# Substitutions in a nanobody against an HTH cro/C1-type domain-containing protein

The target was an HTH cro/C1-type domain-containing protein: MDSKRSLAENLRKNIYDLGMTQATYAKEIGIPITTLQYAISGNGSVSLNTLDKIAYGAGIDPWELIRPSESK

The starting nanobody, numbered sequentially rather than by antibody convention, was: QVQLVESGGGLVQAGGSLRLSCAASGFTDSIRRMNWFRRAPGKEREFVAAIVIRSGRTFYTDSVQGRFTISRDHAKNTVSLQMNSLRPEDTAVYYCAAWVVGRGRLLDYWGQGTRVTVSA

Predicted complex (target, then binder):
């Protein structure tokens, strides 16, 4: 699984576990919803700056967003 | 594994101020972000404010921007919400919520809430 797929899966899992919509989550971490949707698509090449913004808005390290997702 | 206790709610006249506090205990080192939400009678719970623990970056919903200030006392594992220029529309139960990282997941823990009533 490549980093784009891992990012998408980890974001979808985090949002699901918080019980939020994507729109609510984007607003609460301070990014445009279009930026979040691009990252969640699994096909988007987000910049390192964008990865940092997404991670730091949630208070987690960027590497946690790109680590391979476990199937469970 | 994380327990949150809100305090500081009460009755206040419009234009007044209140300071809410949220004290965290348990596995507090895993807390990444602290949030305040509120639920008004007959409405869904809405986001109010948040602070990212390591950076101190803050977020506010538009209706409270400039009136409410979230802050953190690192030494006491306490997050406060200073609420100024209160309006009757701010009447709600206010909840503290912690975003926690564990086992590669982002999870949330909630307090029981503290009631704020703003009279006209």
């Amino acid at each position: 699984m490549d980093s784009k797929r891992s990012l998408a899966e980890n974001l979808r899992k985090n949002i699901y576990d918080l019980g939020m919509t994507q729109a609510t989550y984007a607003k609460e971490i301070g990014i445009p919803i279009t930026t979040l949707q691009y990252a969640i698509s699994g096909n988007g090449s987000v910049s390192l700056n964008t990865l940092d913004k997404i991670a730091y808005g949630a208070g987690i390290d960027p590497w946690e967003l790109i680590r391979p997702s476990e199937s469970k | 594994q994380v327990q949150l206790v809100e305090s500081g709610g009460g009755l206040v006249q419009a234009g007044g101020s209140l300071r809410l506090s949220c004290a965290a205990s348990g596995f507090t080192d895993s807390i990444r972000r602290m949030n305040w939400f509120r639920r008004a009678p007959g409405k869904e719970r809405e986001f109010v404010a948040a602070i990212v623990i390591r950076s101190g970056r803050t977020f506010y919903t538009d209706s409270v921007q400039g009136r409410f200030t979230i802050s953190r006392d690192h030494a006491k594992n306490t997050v406060s919400l200073q609420m100024n220029s209160l309006r009757p529309e701010d009447t709600a139960v206010y909840y503290c919520a912690a975003w926690v990282v564990g086992r590669g997941r982002l999870l949330d823990y909630w307090g029981q809430g503290t009631r704020v009533t703003v009279s006209a």

All structures and binding effects described here were computed, not measured.

## Arginine 33 to leucine, leucine 106 to glutamate, leucine 107 to tyrosine, aspartate 108 to glycine

This variant was predicted to weaken binding greatly, leaving the starting design as the incumbent. In CDR1, Arg33 had hydrogen-bonded to the target backbone at Glu28 and Gly57, which leucine's side chain cannot do. In CDR3, Leu106 had rested against target Asn14 and Leu18. Either loss could have mattered, but the variant could not be placed reliably.

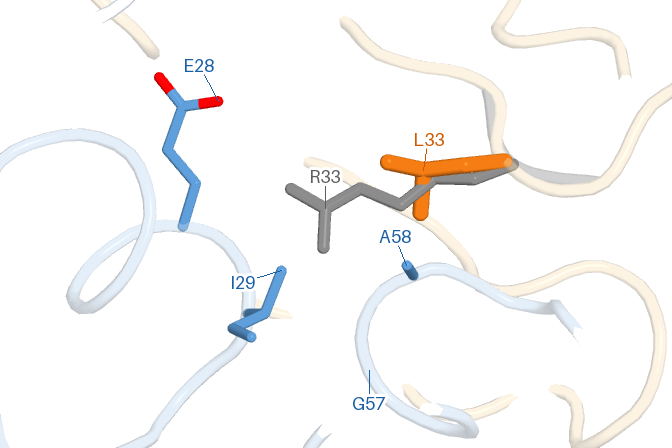
Arginine 33 to leucine, overlaid on the earlier pose near target Glu28 and Gly57 (old side chain gray, new orange, target blue). The close-ups each come from a single predicted structure, whose polar contacts are dashed; the discussion ignores those that don't recur across predictions.

## Glycine 56 to aspartate, valine 101 to threonine, glycine 104 to tyrosine

Predicted binding weakened sharply, and no dependable pose emerged. Of the replaced residues, only CDR3's Val101 had made substantial contact, with target Ile60. Threonine's hydroxyl may have suited that hydrocarbon neighbour poorly.

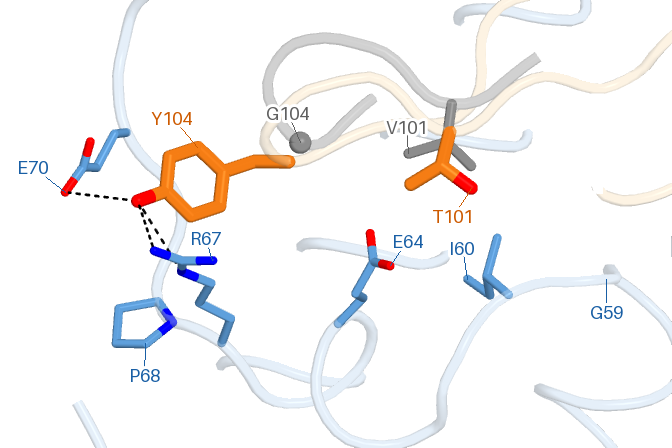
Glycine 104 to tyrosine and valine 101 to threonine, with target Ile60 and Arg67.

## Arginine 57 to glutamate, glycine 102 to valine, glycine 104 to tyrosine, aspartate 108 to alanine

Together these substitutions were predicted to strengthen binding greatly, and all were carried forward. Whereas Gly104 in CDR3 had only grazed target Arg67, tyrosine lay against both Trp63 and Arg67, whose flat groups suit an aromatic ring. Binder Arg32 gained a salt bridge to target Glu64, while binder Val101 lost its packing.

Binder positions 57 and 102 still made no lasting contact, and Ala108 loosened the contact with target Leu18. Tyr104 was thus a plausible contributor, although it was not isolated and had also appeared in the preceding, weaker variant.

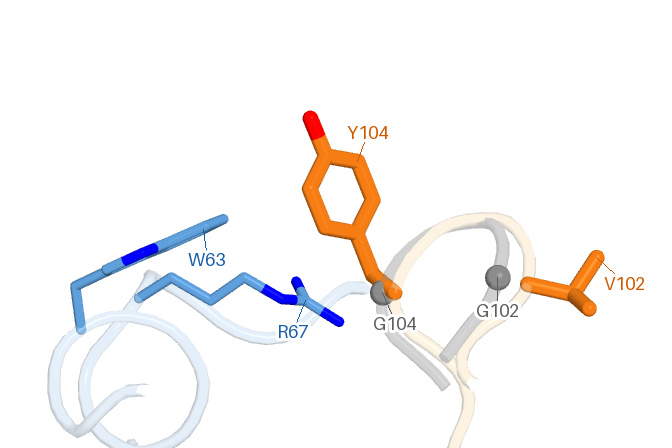
Glycine 104 to tyrosine and glycine 102 to valine, with target Trp63 and Arg67.

## Arginine 33 to phenylalanine, arginine 54 to leucine, leucine 107 to valine

Against the new incumbent, modelled binding was far weaker. Hydrophobic side chains could reproduce neither binder Arg33's hydrogen bonds nor the salt bridge from CDR2's Arg54 to target Asp61. Valine also shortened a CDR3 side chain that had met target Asp17. The resulting pose was uncertain.

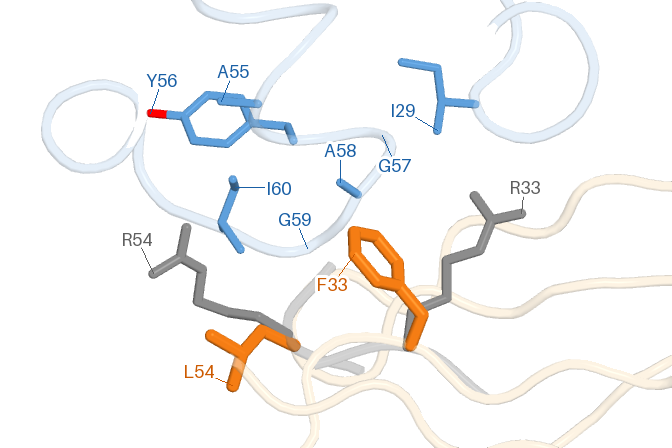
Arginine 33 to phenylalanine and arginine 54 to leucine, overlaid on the earlier pose near target Gly57 and Gly59.

## Phenylalanine 59 to threonine, arginine 105 to leucine, leucine 107 to tyrosine, alanine 108 to aspartate

A large weakening of binding was predicted. CDR2's Phe59 had covered target Ile29, Gly30 and Gly57, while CDR3's Arg105 had paired with target Asp17 despite the nearby positive Lys13. Losing the ring and the charge pair was a possible cause, though no reliable structure showed this.

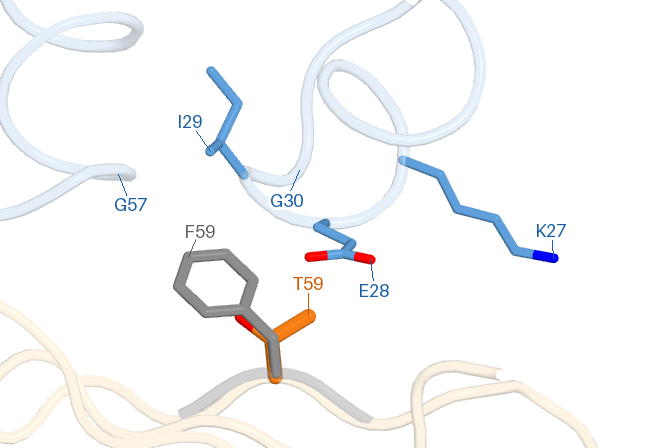
Phenylalanine 59 to threonine, overlaid on the earlier pose near target Ile29, Gly30 and Gly57.

## Phenylalanine 59 to leucine, tyrosine 104 to asparagine, leucine 106 to valine

This combination was predicted to weaken binding severely. Each substitution shrank a packing side chain, including the binder's ring against target Trp63 and Arg67. Reduced surface coverage was a reasonable explanation, but the new contacts remained unresolved.

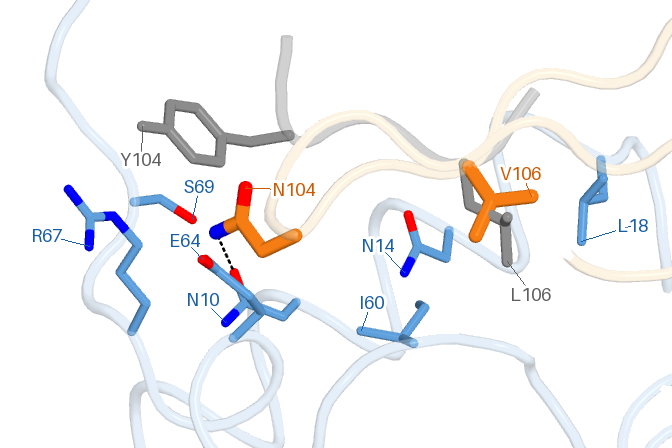
Tyrosine 104 to asparagine and leucine 106 to valine, with target Asn14, Leu18 and Arg67.

## Valine 52 to aspartate, arginine 54 to glutamate, phenylalanine 59 to lysine, arginine 105 to tryptophan

Binding was predicted to weaken, and the nanobody adopted a different pose. None of the substituted CDR2 residues held a steady contact, with Glu54 perhaps repelled by target Asp61. In CDR3, Trp105 exchanged arginine's salt bridge for packing against target Asn10, Leu11, Asn14, Ile60 and Leu65, which apparently did not compensate.

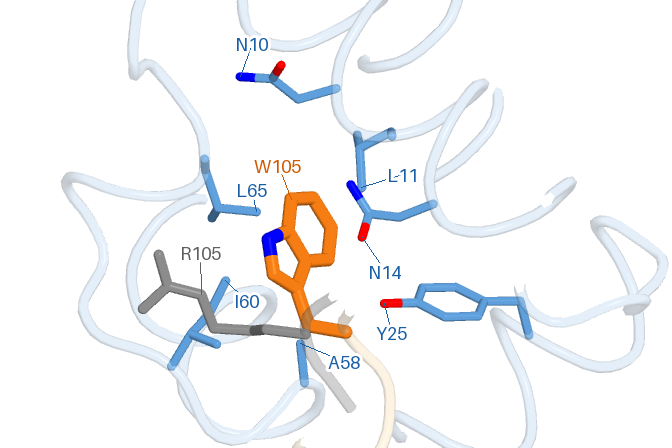
Arginine 105 to tryptophan, with the old binder overlaid on the new pose near target Leu11, Ile60 and Leu65.

## Arginine 54 to lysine, phenylalanine 59 to leucine, tyrosine 104 to threonine, arginine 105 to serine

Computed binding fell far below the incumbent's. Binder Lys54 preserved the bridge to target Asp61, but Leu59 reached only target Ile29, and Thr104 merely brushed target Lys13 and Arg67. Binder Ser105 replaced a salt bridge with hydrogen bonds to target Lys13 and Asp17. These polar contacts seemed insufficient to offset the lost packing.

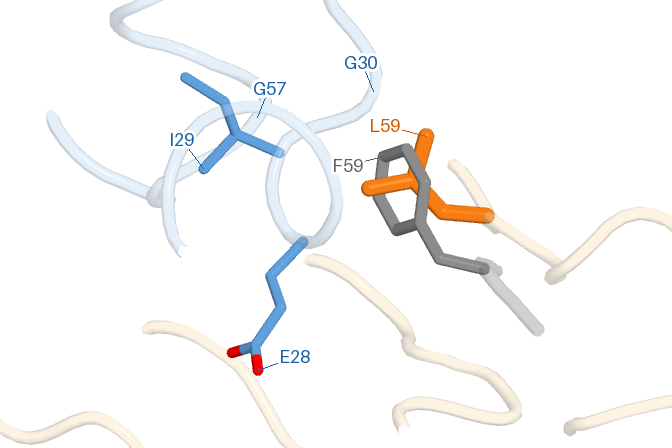
Phenylalanine 59 to leucine, with target Ile29, Gly30 and Gly57.

## Arginine 54 to glutamine, tyrosine 104 to phenylalanine, leucine 107 to isoleucine

These substitutions were predicted to weaken binding greatly. Binder Phe104 still lay against target Trp63 and Arg67, but neutral Gln54 lost the bridge to target Asp61. Binder Ile107 made only glancing contacts, and Arg105 no longer leaned on target Lys13. The missing salt bridge was a likely contributor, inseparable from the other changes.

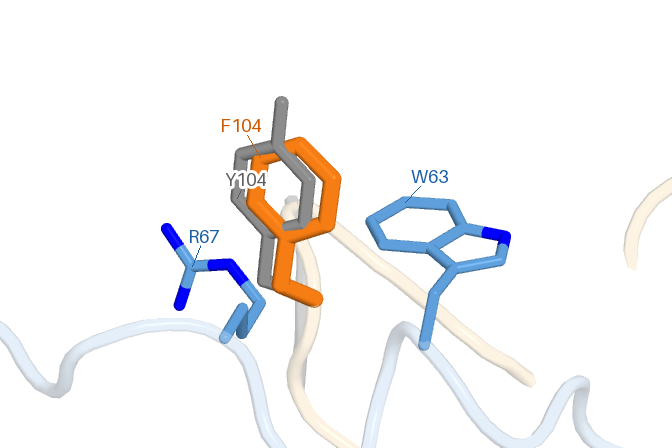
Tyrosine 104 to phenylalanine, with target Trp63 and Arg67.

## Arginine 32 to asparagine, arginine 33 to tryptophan, tryptophan 99 to glutamate

The prediction was for much weaker binding, without a trustworthy pose. CDR3's Trp99 had occupied a largely hydrophobic target patch of Leu18, Met20, Tyr25, Ile29 and Ala58, where burying glutamate would probably be costly. Both CDR1 arginines, which had supplied polar contacts, were also removed.

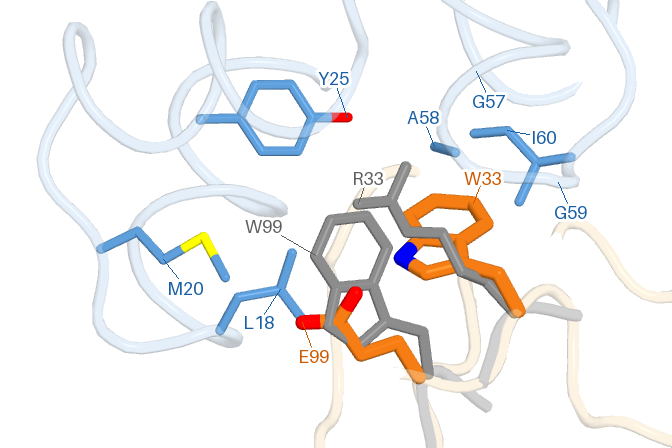
Tryptophan 99 to glutamate and arginine 33 to tryptophan, overlaid on the earlier pose near target Leu18, Met20 and Tyr25.

## Arginine 32 to asparagine, phenylalanine 59 to valine, tryptophan 99 to asparagine, tyrosine 104 to tryptophan

Here too, predicted binding weakened steeply. The binder remained aromatic at 104 but gave up two other packing rings and its positive partner for target Glu64. With the pose unsettled, the fit of binder Trp104 could not be judged.

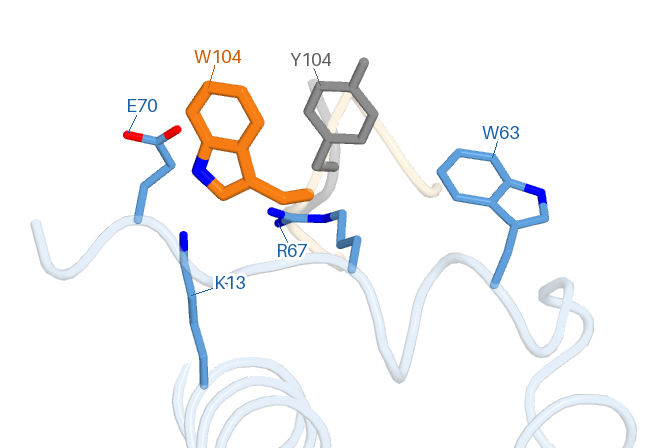
Tyrosine 104 to tryptophan, overlaid on the earlier pose near target Trp63 and Arg67.

## Arginine 33 to leucine, tyrosine 104 to arginine, leucine 107 to arginine

This variant was expected to bind far more weakly. It removed binder Arg33's hydrogen-bonding group and introduced a positive charge at 104, previously beside target Arg67. Repulsion was conceivable, although the variant's placement was uncertain.

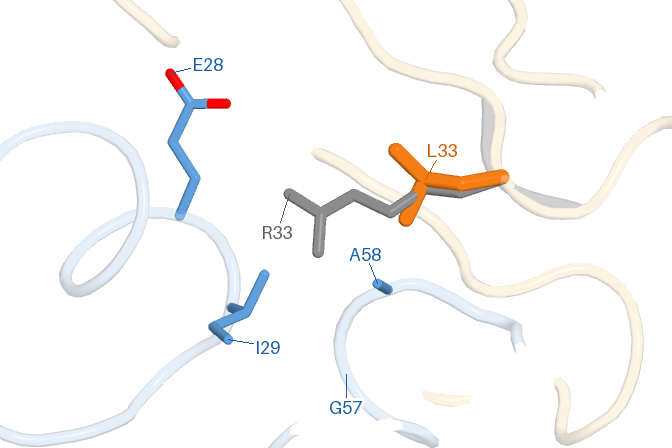
Arginine 33 to leucine, overlaid on the earlier pose near target Glu28 and Gly57.

## Aspartate 29 to phenylalanine, serine 30 to glycine, tyrosine 104 to aspartate, alanine 108 to serine

Modelled binding weakened greatly, with no convincing pose. Binder positions 29 and 30 in CDR1 and 108 in CDR3 had offered little or no contact, which cast suspicion on 104. Aspartate might attract target Arg67 but lacks a ring to cover Trp63.

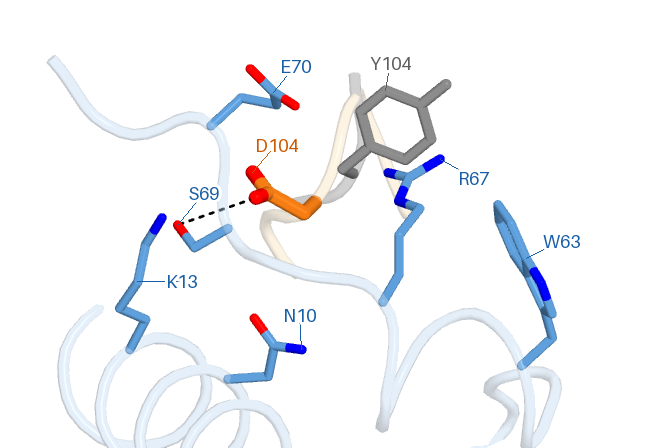
Tyrosine 104 to aspartate, with target Trp63 and Arg67.

## Serine 30 to asparagine, glycine 56 to aspartate, glutamate 57 to tyrosine

This variant was predicted to strengthen binding and became the incumbent, with all three substitutions retained. None of these CDR1 and CDR2 positions touched the target consistently before or after, so the contacts did not explain the gain.

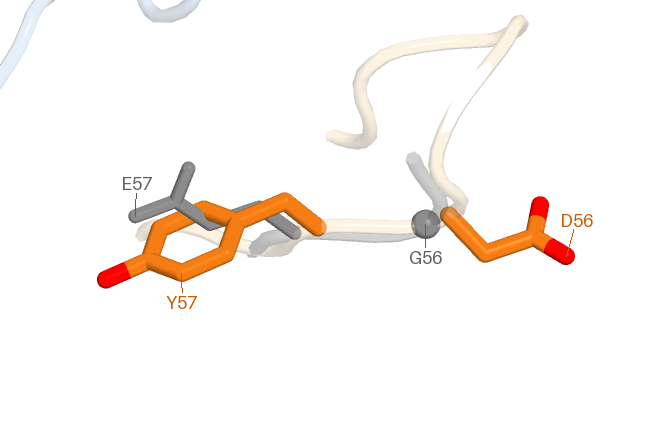
Glutamate 57 to tyrosine and glycine 56 to aspartate, with no target residue near enough to draw.

## Arginine 54 to glycine, phenylalanine 59 to leucine, arginine 105 to isoleucine, leucine 106 to asparagine

Relative to the updated incumbent, binding was predicted to weaken drastically. The binder lost its charged partners for target Asp61 and Asp17, along with the Phe59 ring and hydrophobic Leu106. Both CDR2 and CDR3 were probably compromised, though no firm pose was obtained.

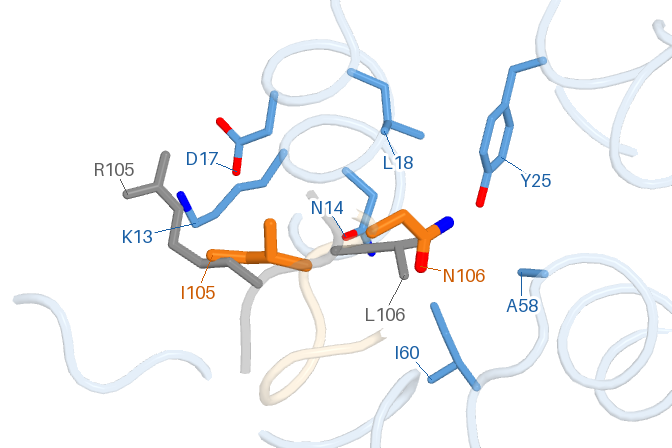
Leucine 106 to asparagine and arginine 105 to isoleucine, with target Asn14, Asp17 and Leu18.

## Arginine 32 to glutamine, phenylalanine 59 to threonine, tryptophan 99 to threonine

Much weaker binding was again predicted, and the geometry was unresolved. In the incumbent, Arg32 had packed against target Gly59, hydrogen-bonded to its backbone and paired with target Glu64. Glutamine lacks that charge, and the threonines were presumably too small to replace the rings.

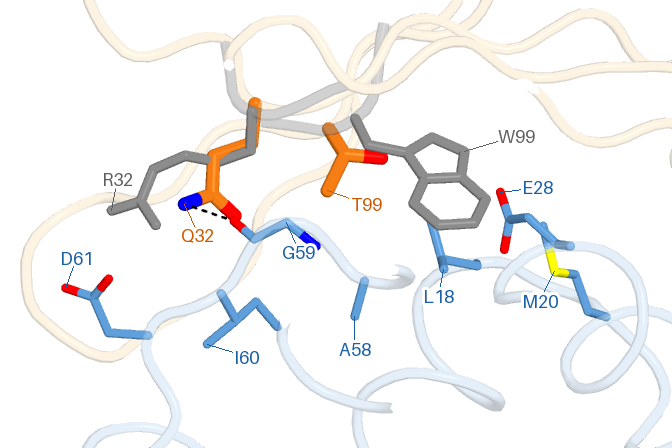
Arginine 32 to glutamine and tryptophan 99 to threonine, with target Leu18, Met20 and Gly59.

## Phenylalanine 59 to glutamate, tyrosine 104 to aspartate, leucine 107 to asparagine

These changes were predicted to weaken binding severely. Three of the binder's packing residues became charged or polar, and the added acids may have been unwelcome on a target surface already rich in carboxylates. No reliable pose was available to check this.

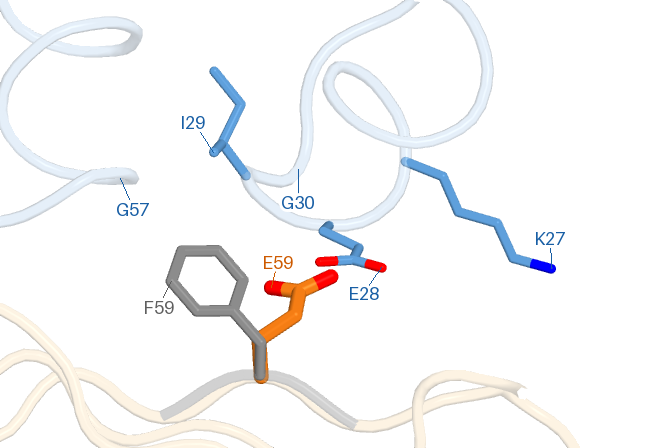
Phenylalanine 59 to glutamate, overlaid on the earlier pose near target Glu28 and Ile29.

## Aspartate 56 to glycine, tyrosine 57 to arginine, valine 102 to glycine, tyrosine 104 to glycine

Restoring these starting residues greatly weakened predicted binding and left the pose in doubt. Among the replaced binder residues, only Tyr104 had made steady contact, with target Trp63 and Arg67. Its removal may have mattered, as may the added flexibility of the glycines.

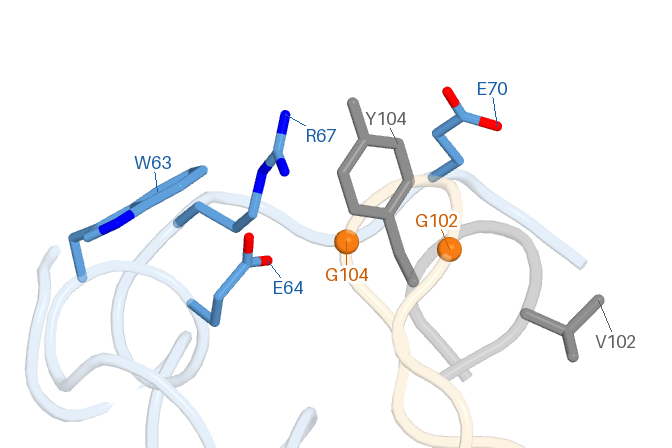
Tyrosine 104 to glycine and valine 102 to glycine, with target Trp63 and Arg67.

## What the predictions favored

The best design combined serine 30 to asparagine, glycine 56 to aspartate, arginine 57 to tyrosine, glycine 102 to valine, glycine 104 to tyrosine and aspartate 108 to alanine. It was predicted to bind far more strongly than the start, with moderate confidence in its interface.

Its sequence was: QVQLVESGGGLVQAGGSLRLSCAASGFTDNIRRMNWFRRAPGKEREFVAAIVIRSDYTFYTDSVQGRFTISRDHAKNTVSLQMNSLRPEDTAVYYCAAWVVVRYRLLAYWGQGTRVTVSA

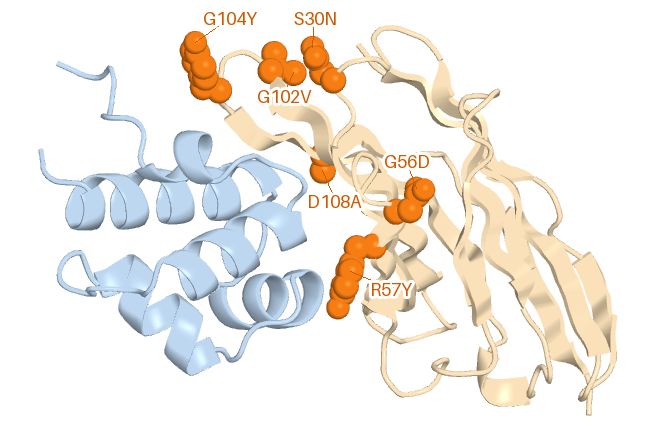
The final complex, with the target pale blue, the binder pale orange and side chains differing from the start as orange spheres.

Because substitutions always came in groups, preferences at single positions remained inferences. The predictions favored large aromatic binder residues at three sites: Trp99 on the hydrophobic patch around target Leu18 and Tyr25, Phe59 over target Ile29 and nearby glycines, and Tyr104 against target Trp63 and Arg67. Binder Leu106 and Leu107 added packing along the target helix bearing Asn14, Asp17 and Leu18, while framework Phe37 and Phe47 met target Glu28.

Around this packing, the predictions favored positive side chains. Binder Arg32, Arg54 and Arg105 paired with target Glu64, Asp61 and Asp17 respectively, and binder Arg33 hydrogen-bonded to the target backbone. They disfavored combinations that shrank the rings, made packing residues polar, or neutralized or reversed these charges. The predicted gains came from keeping that core intact while changing positions that had made little or no contact.